Designing a minibinder against bacterial ribosome-binding factor A

The chemical problem at this site is to cover exposed hydrophobic side chains, spread over helices, strands and loops, while accommodating the acidic and basic groups among them. The target is bacterial ribosome-binding factor A, and the binder is a helical protein of 76 residues. All structures and effects on binding described here come from computation, with none measured.

Target sequence: MSRSARVGDLLIEELSDLLLREIKDPRIGFVTITEAEVSDDLRHARVYVVTHETGEERQRTLEGLQSARSYLRAALGRRLRLRYIPELTFCIDETLERGLRIHEILKSLETGEKLDGQGS

Starting binder sequence: QNYENVEISDPEAYKEYLKLIKLAMKLGNENAMILIHMLAEFFESDIATKKMKKKILKVFKRSLKLIQRYLEEQQQ

Structure prediction before any mutation:
Amino acid sequence: MSRSARVGDLLIEELSDLLLREIKDPRIGFVTITEAEVSDDLRHARVYVVTHETGEERQRTLEGLQSARSYLRAALGRRLRLRYIPELTFCIDETLERGLRIHEILKSLETGEKLDGQGS
Amino acid sequence: QNYENVEISDPEAYKEYLKLIKLAMKLGNENAMILIHMLAEFFESDIATKKMKKKILKVFKRSLKLIQRYLEEQQQ
Repeated sequence: MSRSARVGDLLIEELSDLLLREIKDPRIGFVTITEAEVSDDLRHARVYVVTHETGEERQRTLEGLQSARSYLRAALGRRLRLRYIPELTFCIDETLERGLRIHEILKSLETGEKLDGQGS
Repeated sequence: QNYENVEISDPEAYKEYLKLIKLAMKLGNENAMILIHMLAEFFESDIATKKMKKKILKVFKRSLKLIQRYLEEQQQ
């Protein structure tokens, strides 16, 4: 296991706990971390999440997570024995969200409803 | 949610899926119920791949275990 992968696993564990226990921002709905990609120099991490929220609620949650980055990074510094905590960027896990979205499309077709603008 | 409508393409994955459903229902926590709703939707998806289902099981198991630990600490 590479060092960046090991740091990614630590981030997933500790950020998941922080989001459950310590986040009090009402804009941030429930999210689950699916993956953390840490750069080779260990300075940056892309943190992928999924949520049941859609539309404006989902966007508000992402904005809330981005606003909380400095707080979360400081909290990680107190929990992890790393010389440098990577800078965080939160992203929707599009691969897993696509699976859910495609399922919703198929469900709508079974009931006779159609989604605007796309069949793939 | 009707668990009998879930297609069984991997018996071990399905067994794990059912274990997580039972755990979340026992916990009864709002976030645990959100997780199993998403899990059931994912396993009902004809398009979700075997790899995606395996990944989501791993991810949601971790989250449910964290919720379980949190709730147990509240009892002490």

In the starting model, the binder's second helix runs from target F30 and H52 to target L96, L100 and K107, and the following loop meets target H103 and L106. The binder's third helix crosses target T32 and T34 and continues over target I12, S16, L20 and R21. Each trial is compared with the parent, meaning the best design so far, and replacements are numbered along the binder.

Trial 1 is F42K, and the predicted effect is negative. The binder's phenylalanine, in the second helix, rests against target L96 and L100, whereas lysine only grazes them and target E97. A flexible, charged side chain is probably a poor substitute for an aromatic ring over these leucines. The starting design remains the parent.

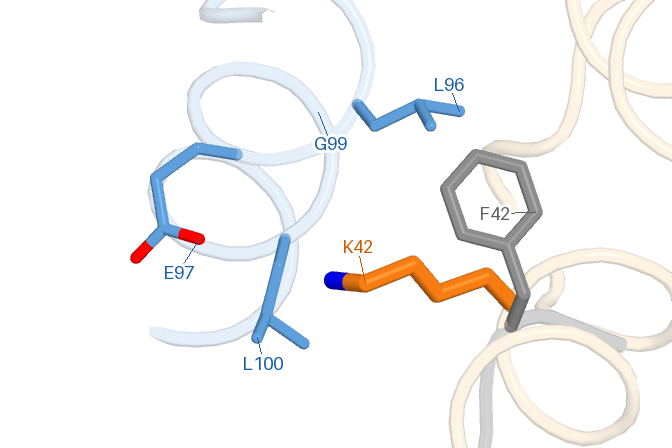
F42K near target L96, E97, G99 and L100, with the old side chain in gray, the new one in orange and target residues in blue. In every panel, a dashed line is a polar contact in that particular model; a bond that most other predictions lack is treated as absent in the text.

Trial 2, L35D/E41T/F42Y/Y70W, has a strongly negative predicted effect. Binder position 35 leaves target F30 and hydrogen-bonds to target H52, while threonine at 41 loses the salt bridge to target K107 and the hydrogen bond to target H103. Both new aromatic residues keep their predecessors' partners. The lost salt bridge and the charge placed at a hydrophobic position are plausible costs, but neither is tested alone.

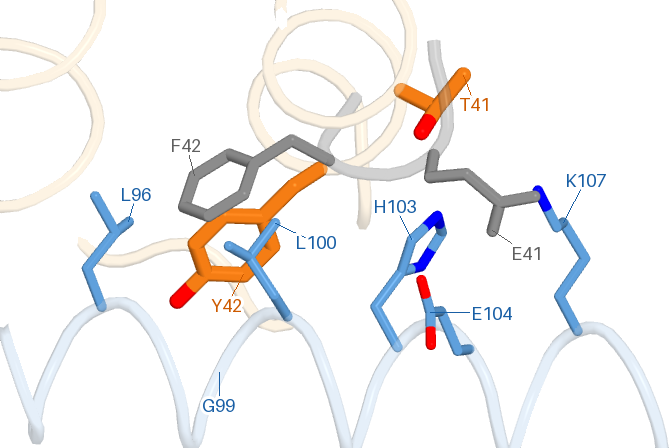
F42Y and E41T with target L96, G99, L100, H103, E104 and K107.

For trial 3, E41D/D46A/I47P/I67L, the predicted effect is negative. The shorter acid at binder position 41 no longer pairs with target K107, proline in the loop gives up isoleucine's contact with target I102 and L106, and leucine at 67 only brushes target L20. Alanine at 46 gains contact with target G99, which apparently does not compensate.

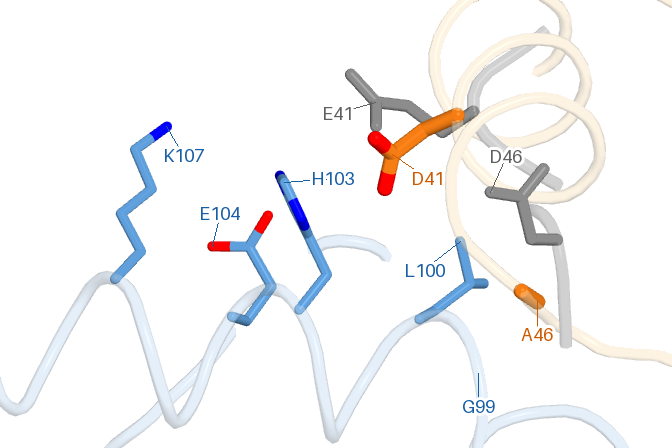
E41D and D46A with target G99, L100, H103, E104 and K107.

Trial 4 combines L35A/E41S/I47V/F60D, and the predicted effect is strongly negative. The variant cannot be placed reliably on the target, so its contacts are unknown. In the parent these positions reach target F30, K107, I102, L106 and T32, and shrinking them all at once may remove too much of the interface.

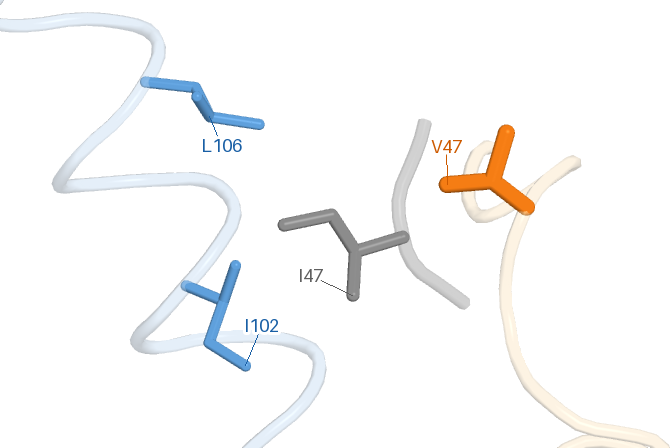
I47V with target I102 and L106, the variant overlaid on the earlier design's pose.

In trial 5, L66M leaves the prediction essentially unchanged. Leucine in the binder's third helix lies against target S16, and methionine keeps that contact while extending to target E13. The extra reach brings no evident benefit, so leucine stays.

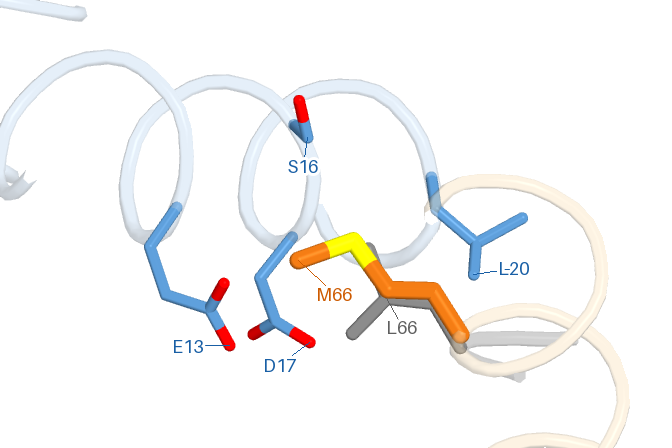
L66M with target E13, S16, D17 and L20.

Trial 6 is S63Q, with a positive predicted effect. Serine, in the binder's third helix, hardly reaches target T32, but glutamine settles against both T32 and F30. The longer side chain probably fills spare room while offering an amide suited to a partly polar surface. The gain comes even though binder R62 loses its hydrogen bond to the backbone of target I33. This design becomes the parent.

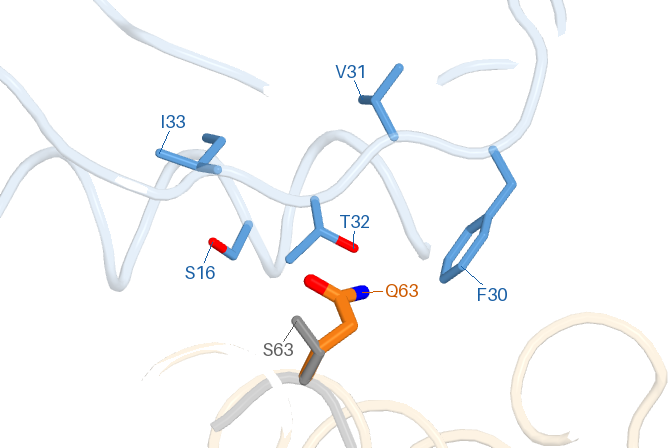
S63Q with target S16, F30, V31, T32 and I33.

Trial 7 makes M52L/R62Y/L66F/E73L, and its predicted effect is strongly negative. No dependable binding geometry emerges. In the parent, binder M52 covers target T95 and L96, R62 and L66 meet target I12 and S16, and E73 pairs with target R21. Leucine cannot form that salt bridge, and the aromatic rings might crowd the target helix, but both explanations are conjecture.

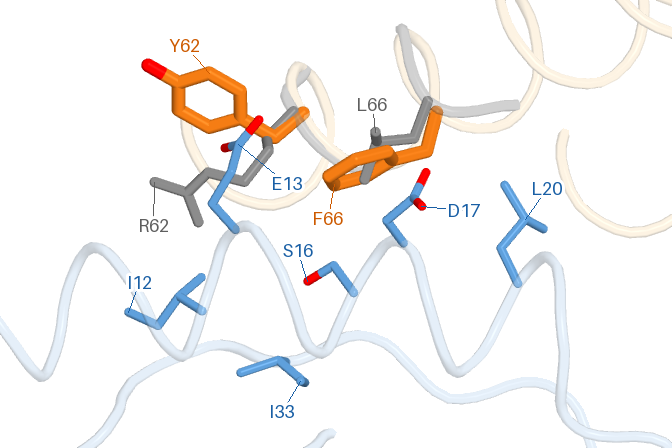
L66F and R62Y with target I12, E13, S16, D17, L20 and I33, the variant overlaid on the earlier design's pose.

With I34M/F60Y/R62K/L66F in trial 8, the predicted effect is negative. Methionine at binder position 34 keeps target H52 but loses F30, and tyrosine at 60 gives up the contacts with target T32 and V50. Lysine still meets target I12, and phenylalanine at 66 adds target E13. The losses at 34 and 60 may be responsible, showing how even conservative replacements can rearrange packing.

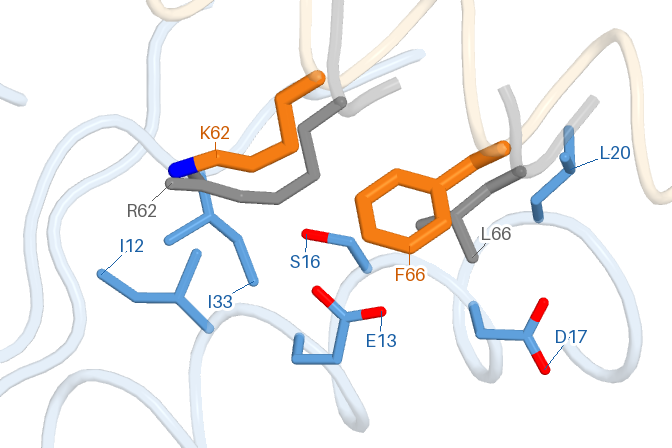
L66F and R62K with target I12, E13, S16, D17, L20 and I33.

Trial 9 is the single replacement N31V, and the predicted effect is strongly negative. Valine touches target F30 just as asparagine does, although binder I34 loses contact with that ring. The contacts do not account for so large a drop. One possibility is that the start of the binder's second helix needs a polar side chain, which can hydrogen-bond to nearby backbone as valine cannot.

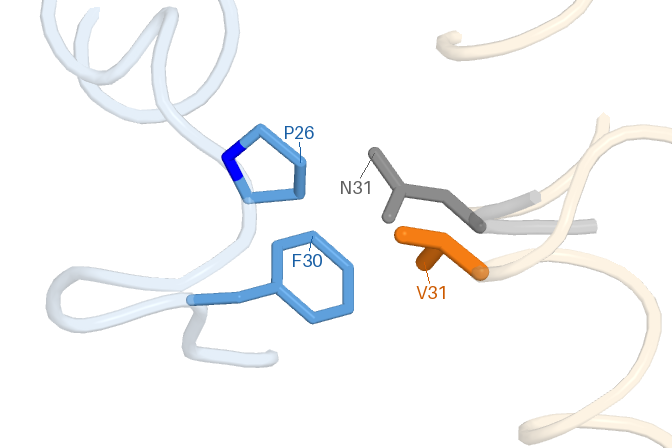
N31V with target P26 and F30.

The predicted effect of trial 10, L35A/D46P/F60L/R62I, is negative. Alanine at binder position 35 meets target H52 instead of F30, leucine at 60 loses target T32 and V50, and isoleucine at 62 only skims target I12, E13 and S16. Position 46 makes no lasting contact before or after. Thinner hydrophobic coverage is a reasonable explanation, though it cannot be assigned to one replacement.

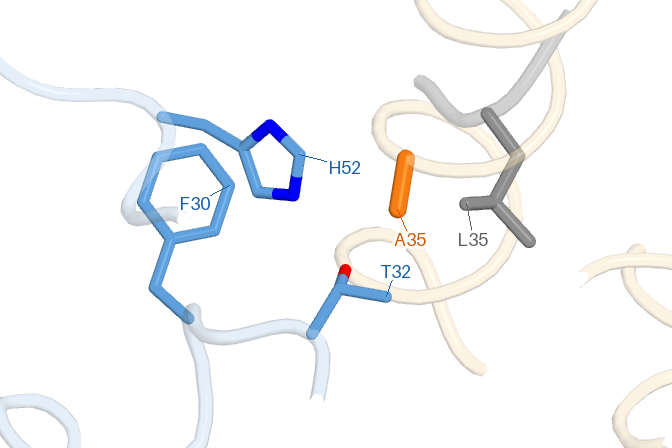
L35A with target F30, T32 and H52.

Trial 11, I34L/L35I/R62Y/I67T, gives a strongly negative predicted effect. Binder positions 34 and 35 keep their partners, target F30 and H52, despite the altered branching. Tyrosine at 62 shifts from target I12 to E13 and S16, and threonine at 67 has little contact with target L20. Less complete burial of I12 and L20 may contribute, but the contacts only partly explain the size of the loss.

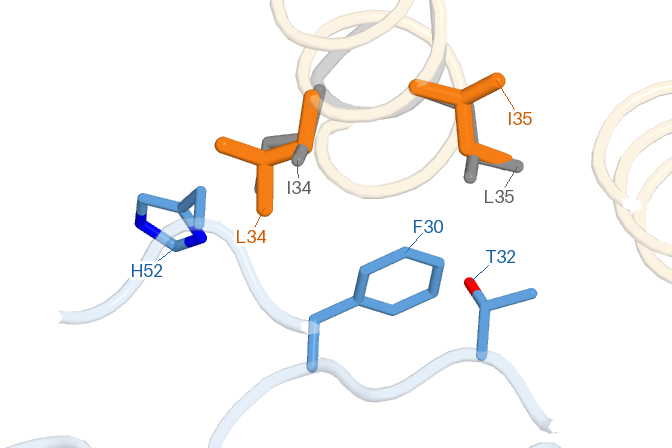
I34L and L35I with target F30, T32 and H52.

In trial 12, the predicted effect of E73D is neutral. Either acid near the end of the binder's third helix forms a salt bridge with target R21, whose long, flexible side chain presumably absorbs the difference in reach. The parent keeps glutamate.

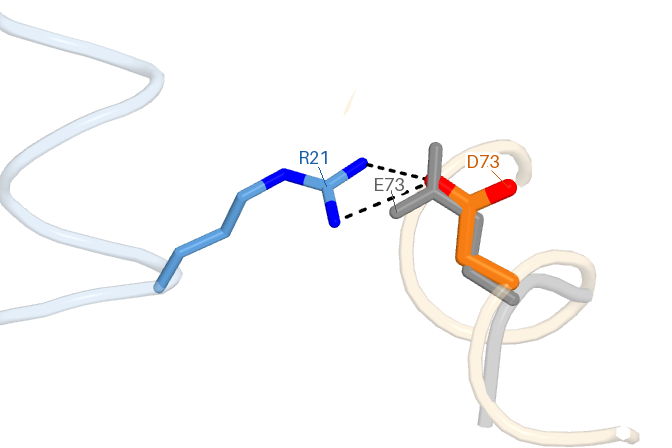
E73D with target R21.

Trial 13 introduces E41D/F42H/L66A/E73L, for a strongly negative predicted effect. Histidine at binder position 42 retains target L100 but loses L96 and G99. Alanine at 66 leaves target S16, and leucine at 73 removes the salt bridge to target R21. Aspartate at 41 lies against target H103 and avoids the like charge of target E104, but any relief seems outweighed by the losses at both ends of the site.

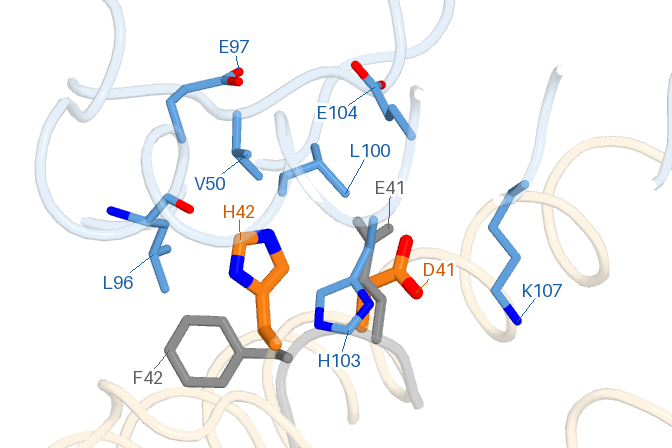
F42H and E41D with target V50, L96, E97, L100, H103, E104 and K107, the old binder overlaid on the new pose.

S45D, in trial 14, makes no appreciable difference to the prediction. Serine in the binder's loop hydrogen-bonds to the backbone of target G99, while aspartate rests against target H103 instead. The exchange appears roughly even, and serine is retained.

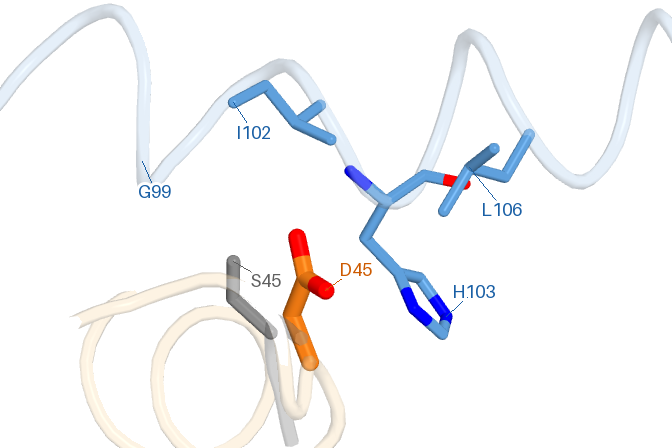
S45D with target G99, I102, H103 and L106.

Trial 15 is M52Q, and the predicted effect is neutral. Glutamine, early in the binder's third helix, covers target T95 and L96 as methionine does. Similar length may matter more here than polarity. The parent is unchanged.

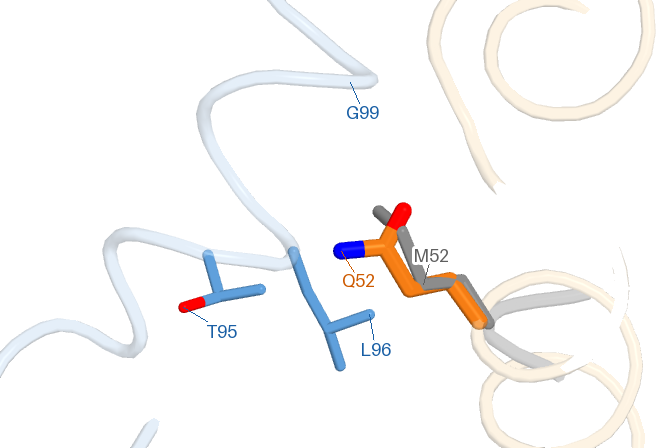
M52Q with target T95, L96 and G99.

For trial 16, N31S/R62V/L66V/Q68E, the predicted effect is positive. Serine at binder position 31 trades contact with target F30 for a hydrogen bond to target H52, while binder A32 takes up F30 and binder L35 gains target T32 and V50. Valine at 62 keeps target I12, and valine at 66 spans target S16, D17 and L20. Position 68 stays clear of the target. The compact side chains may let the helices seat more closely, although no single replacement can take the credit. All four pass into the new parent.

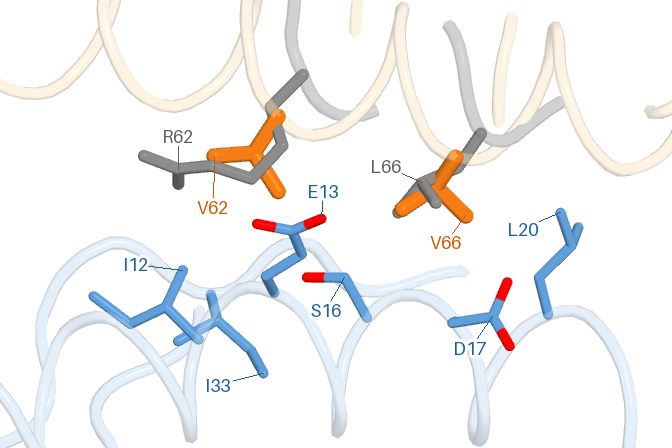
L66V and R62V with target I12, E13, S16, D17, L20 and I33.

Trial 17, L27I/L35M/E41D/R69K, has a negative predicted effect. Methionine at binder position 35 loses target V31 and T32, and lysine at 69 loses arginine's salt bridges to target E13 and D17. Aspartate at 41 keeps the bridge to target K107 this time, and position 27 remains marginal to target L20. The changes at 35 and 69 look the likeliest costs, since leucine covers more of this surface and arginine's broad guanidinium group can serve neighboring acids.

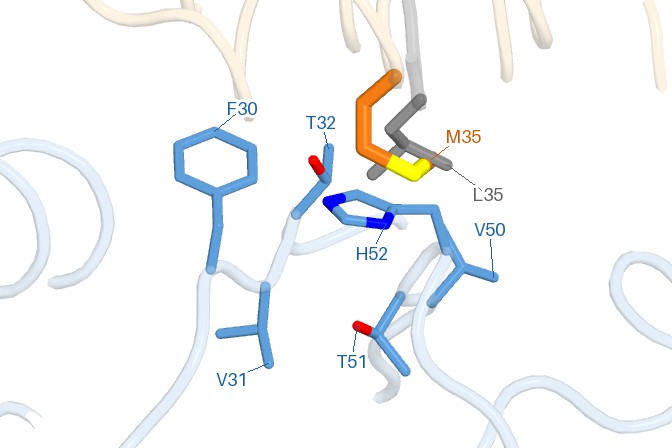
L35M with target F30, V31, T32, V50, T51 and H52.

In trial 18, L39Q is predicted to have a negligible effect. Glutamine in the binder's second helix preserves leucine's contact with target L100 and adds a hydrogen bond to target T32. Binder Q63, however, switches its own hydrogen bond from T32 to target S16, so the gain may amount to a reshuffle. Leucine stays.

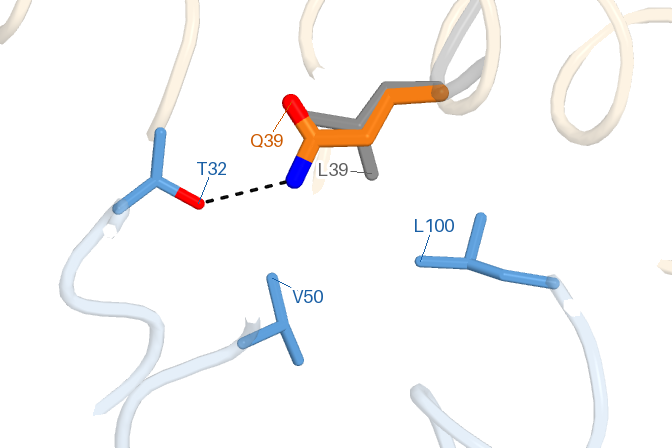
L39Q with target T32, V50 and L100.

Trial 19 is H37Y, with a neutral predicted effect. Histidine in the binder's second helix has no persistent target contact, and tyrosine merely grazes target K107. The position probably lies too far out to matter much, and the replacement is not kept.

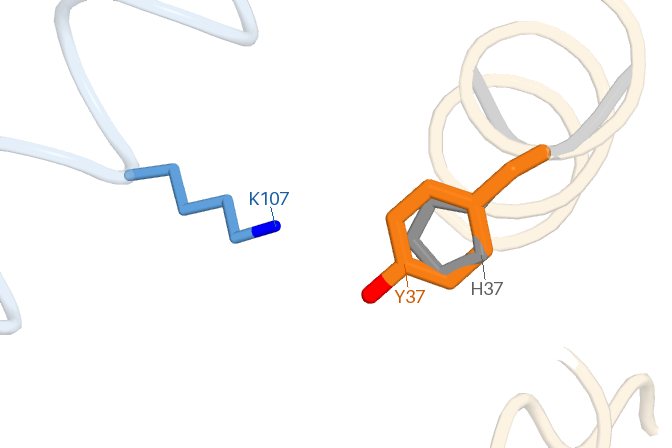
H37Y with target K107.

The best design overall comes from trial 16 and carries N31S/R62V/S63Q/L66V/Q68E. Its interface is modelled with confidence, and its predicted advantage over the starting design is large.

Final binder sequence: QNYENVEISDPEAYKEYLKLIKLAMKLGNESAMILIHMLAEFFESDIATKKMKKKILKVFKVQLKVIERYLEEQQQ

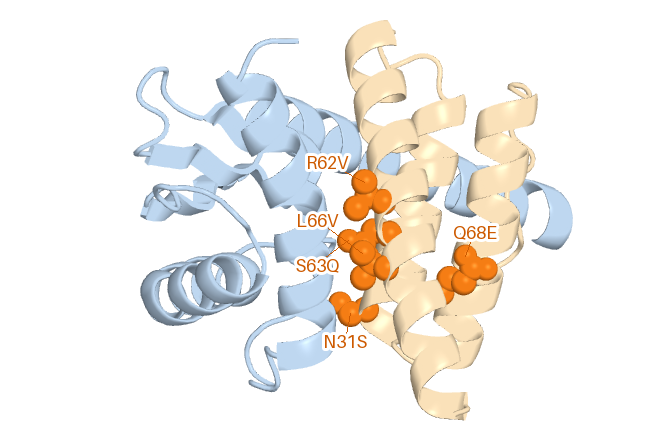
The final complex, with the target in pale blue, the binder in pale orange and side chains that differ from the start as orange spheres.

The predictions favor a binder with well-fitted hydrophobic side chains at the center of this site. Binder L35 covers the target surface from F30 to H52, F42 lies over target L96 and L100, and I47 meets target I102 and L106. Of these, only F42 is tested alone, but every variant altering any of them fares worse. A small polar residue is favored at binder position 31 near target H52, and glutamine at 63 near target T32. Valines at 62 and 66 appear to suit the target helix bearing I12 and L20, with binder Y70 covering L20 and R21.

Around that core, the models favor complementary charges: binder E41 for target K107, an acid at 73 for target R21, K55 for target E35 and D93, and K58, K65 and R69 for target D9, E13 and D17. Binder positions 37, 39, 45 and 52 tolerate the replacements tried. The predictions argue against lysine at 42 and valine at 31 and, less directly, against aromatic rings at 62 or 66 and against shrinking several hydrophobic contact residues together.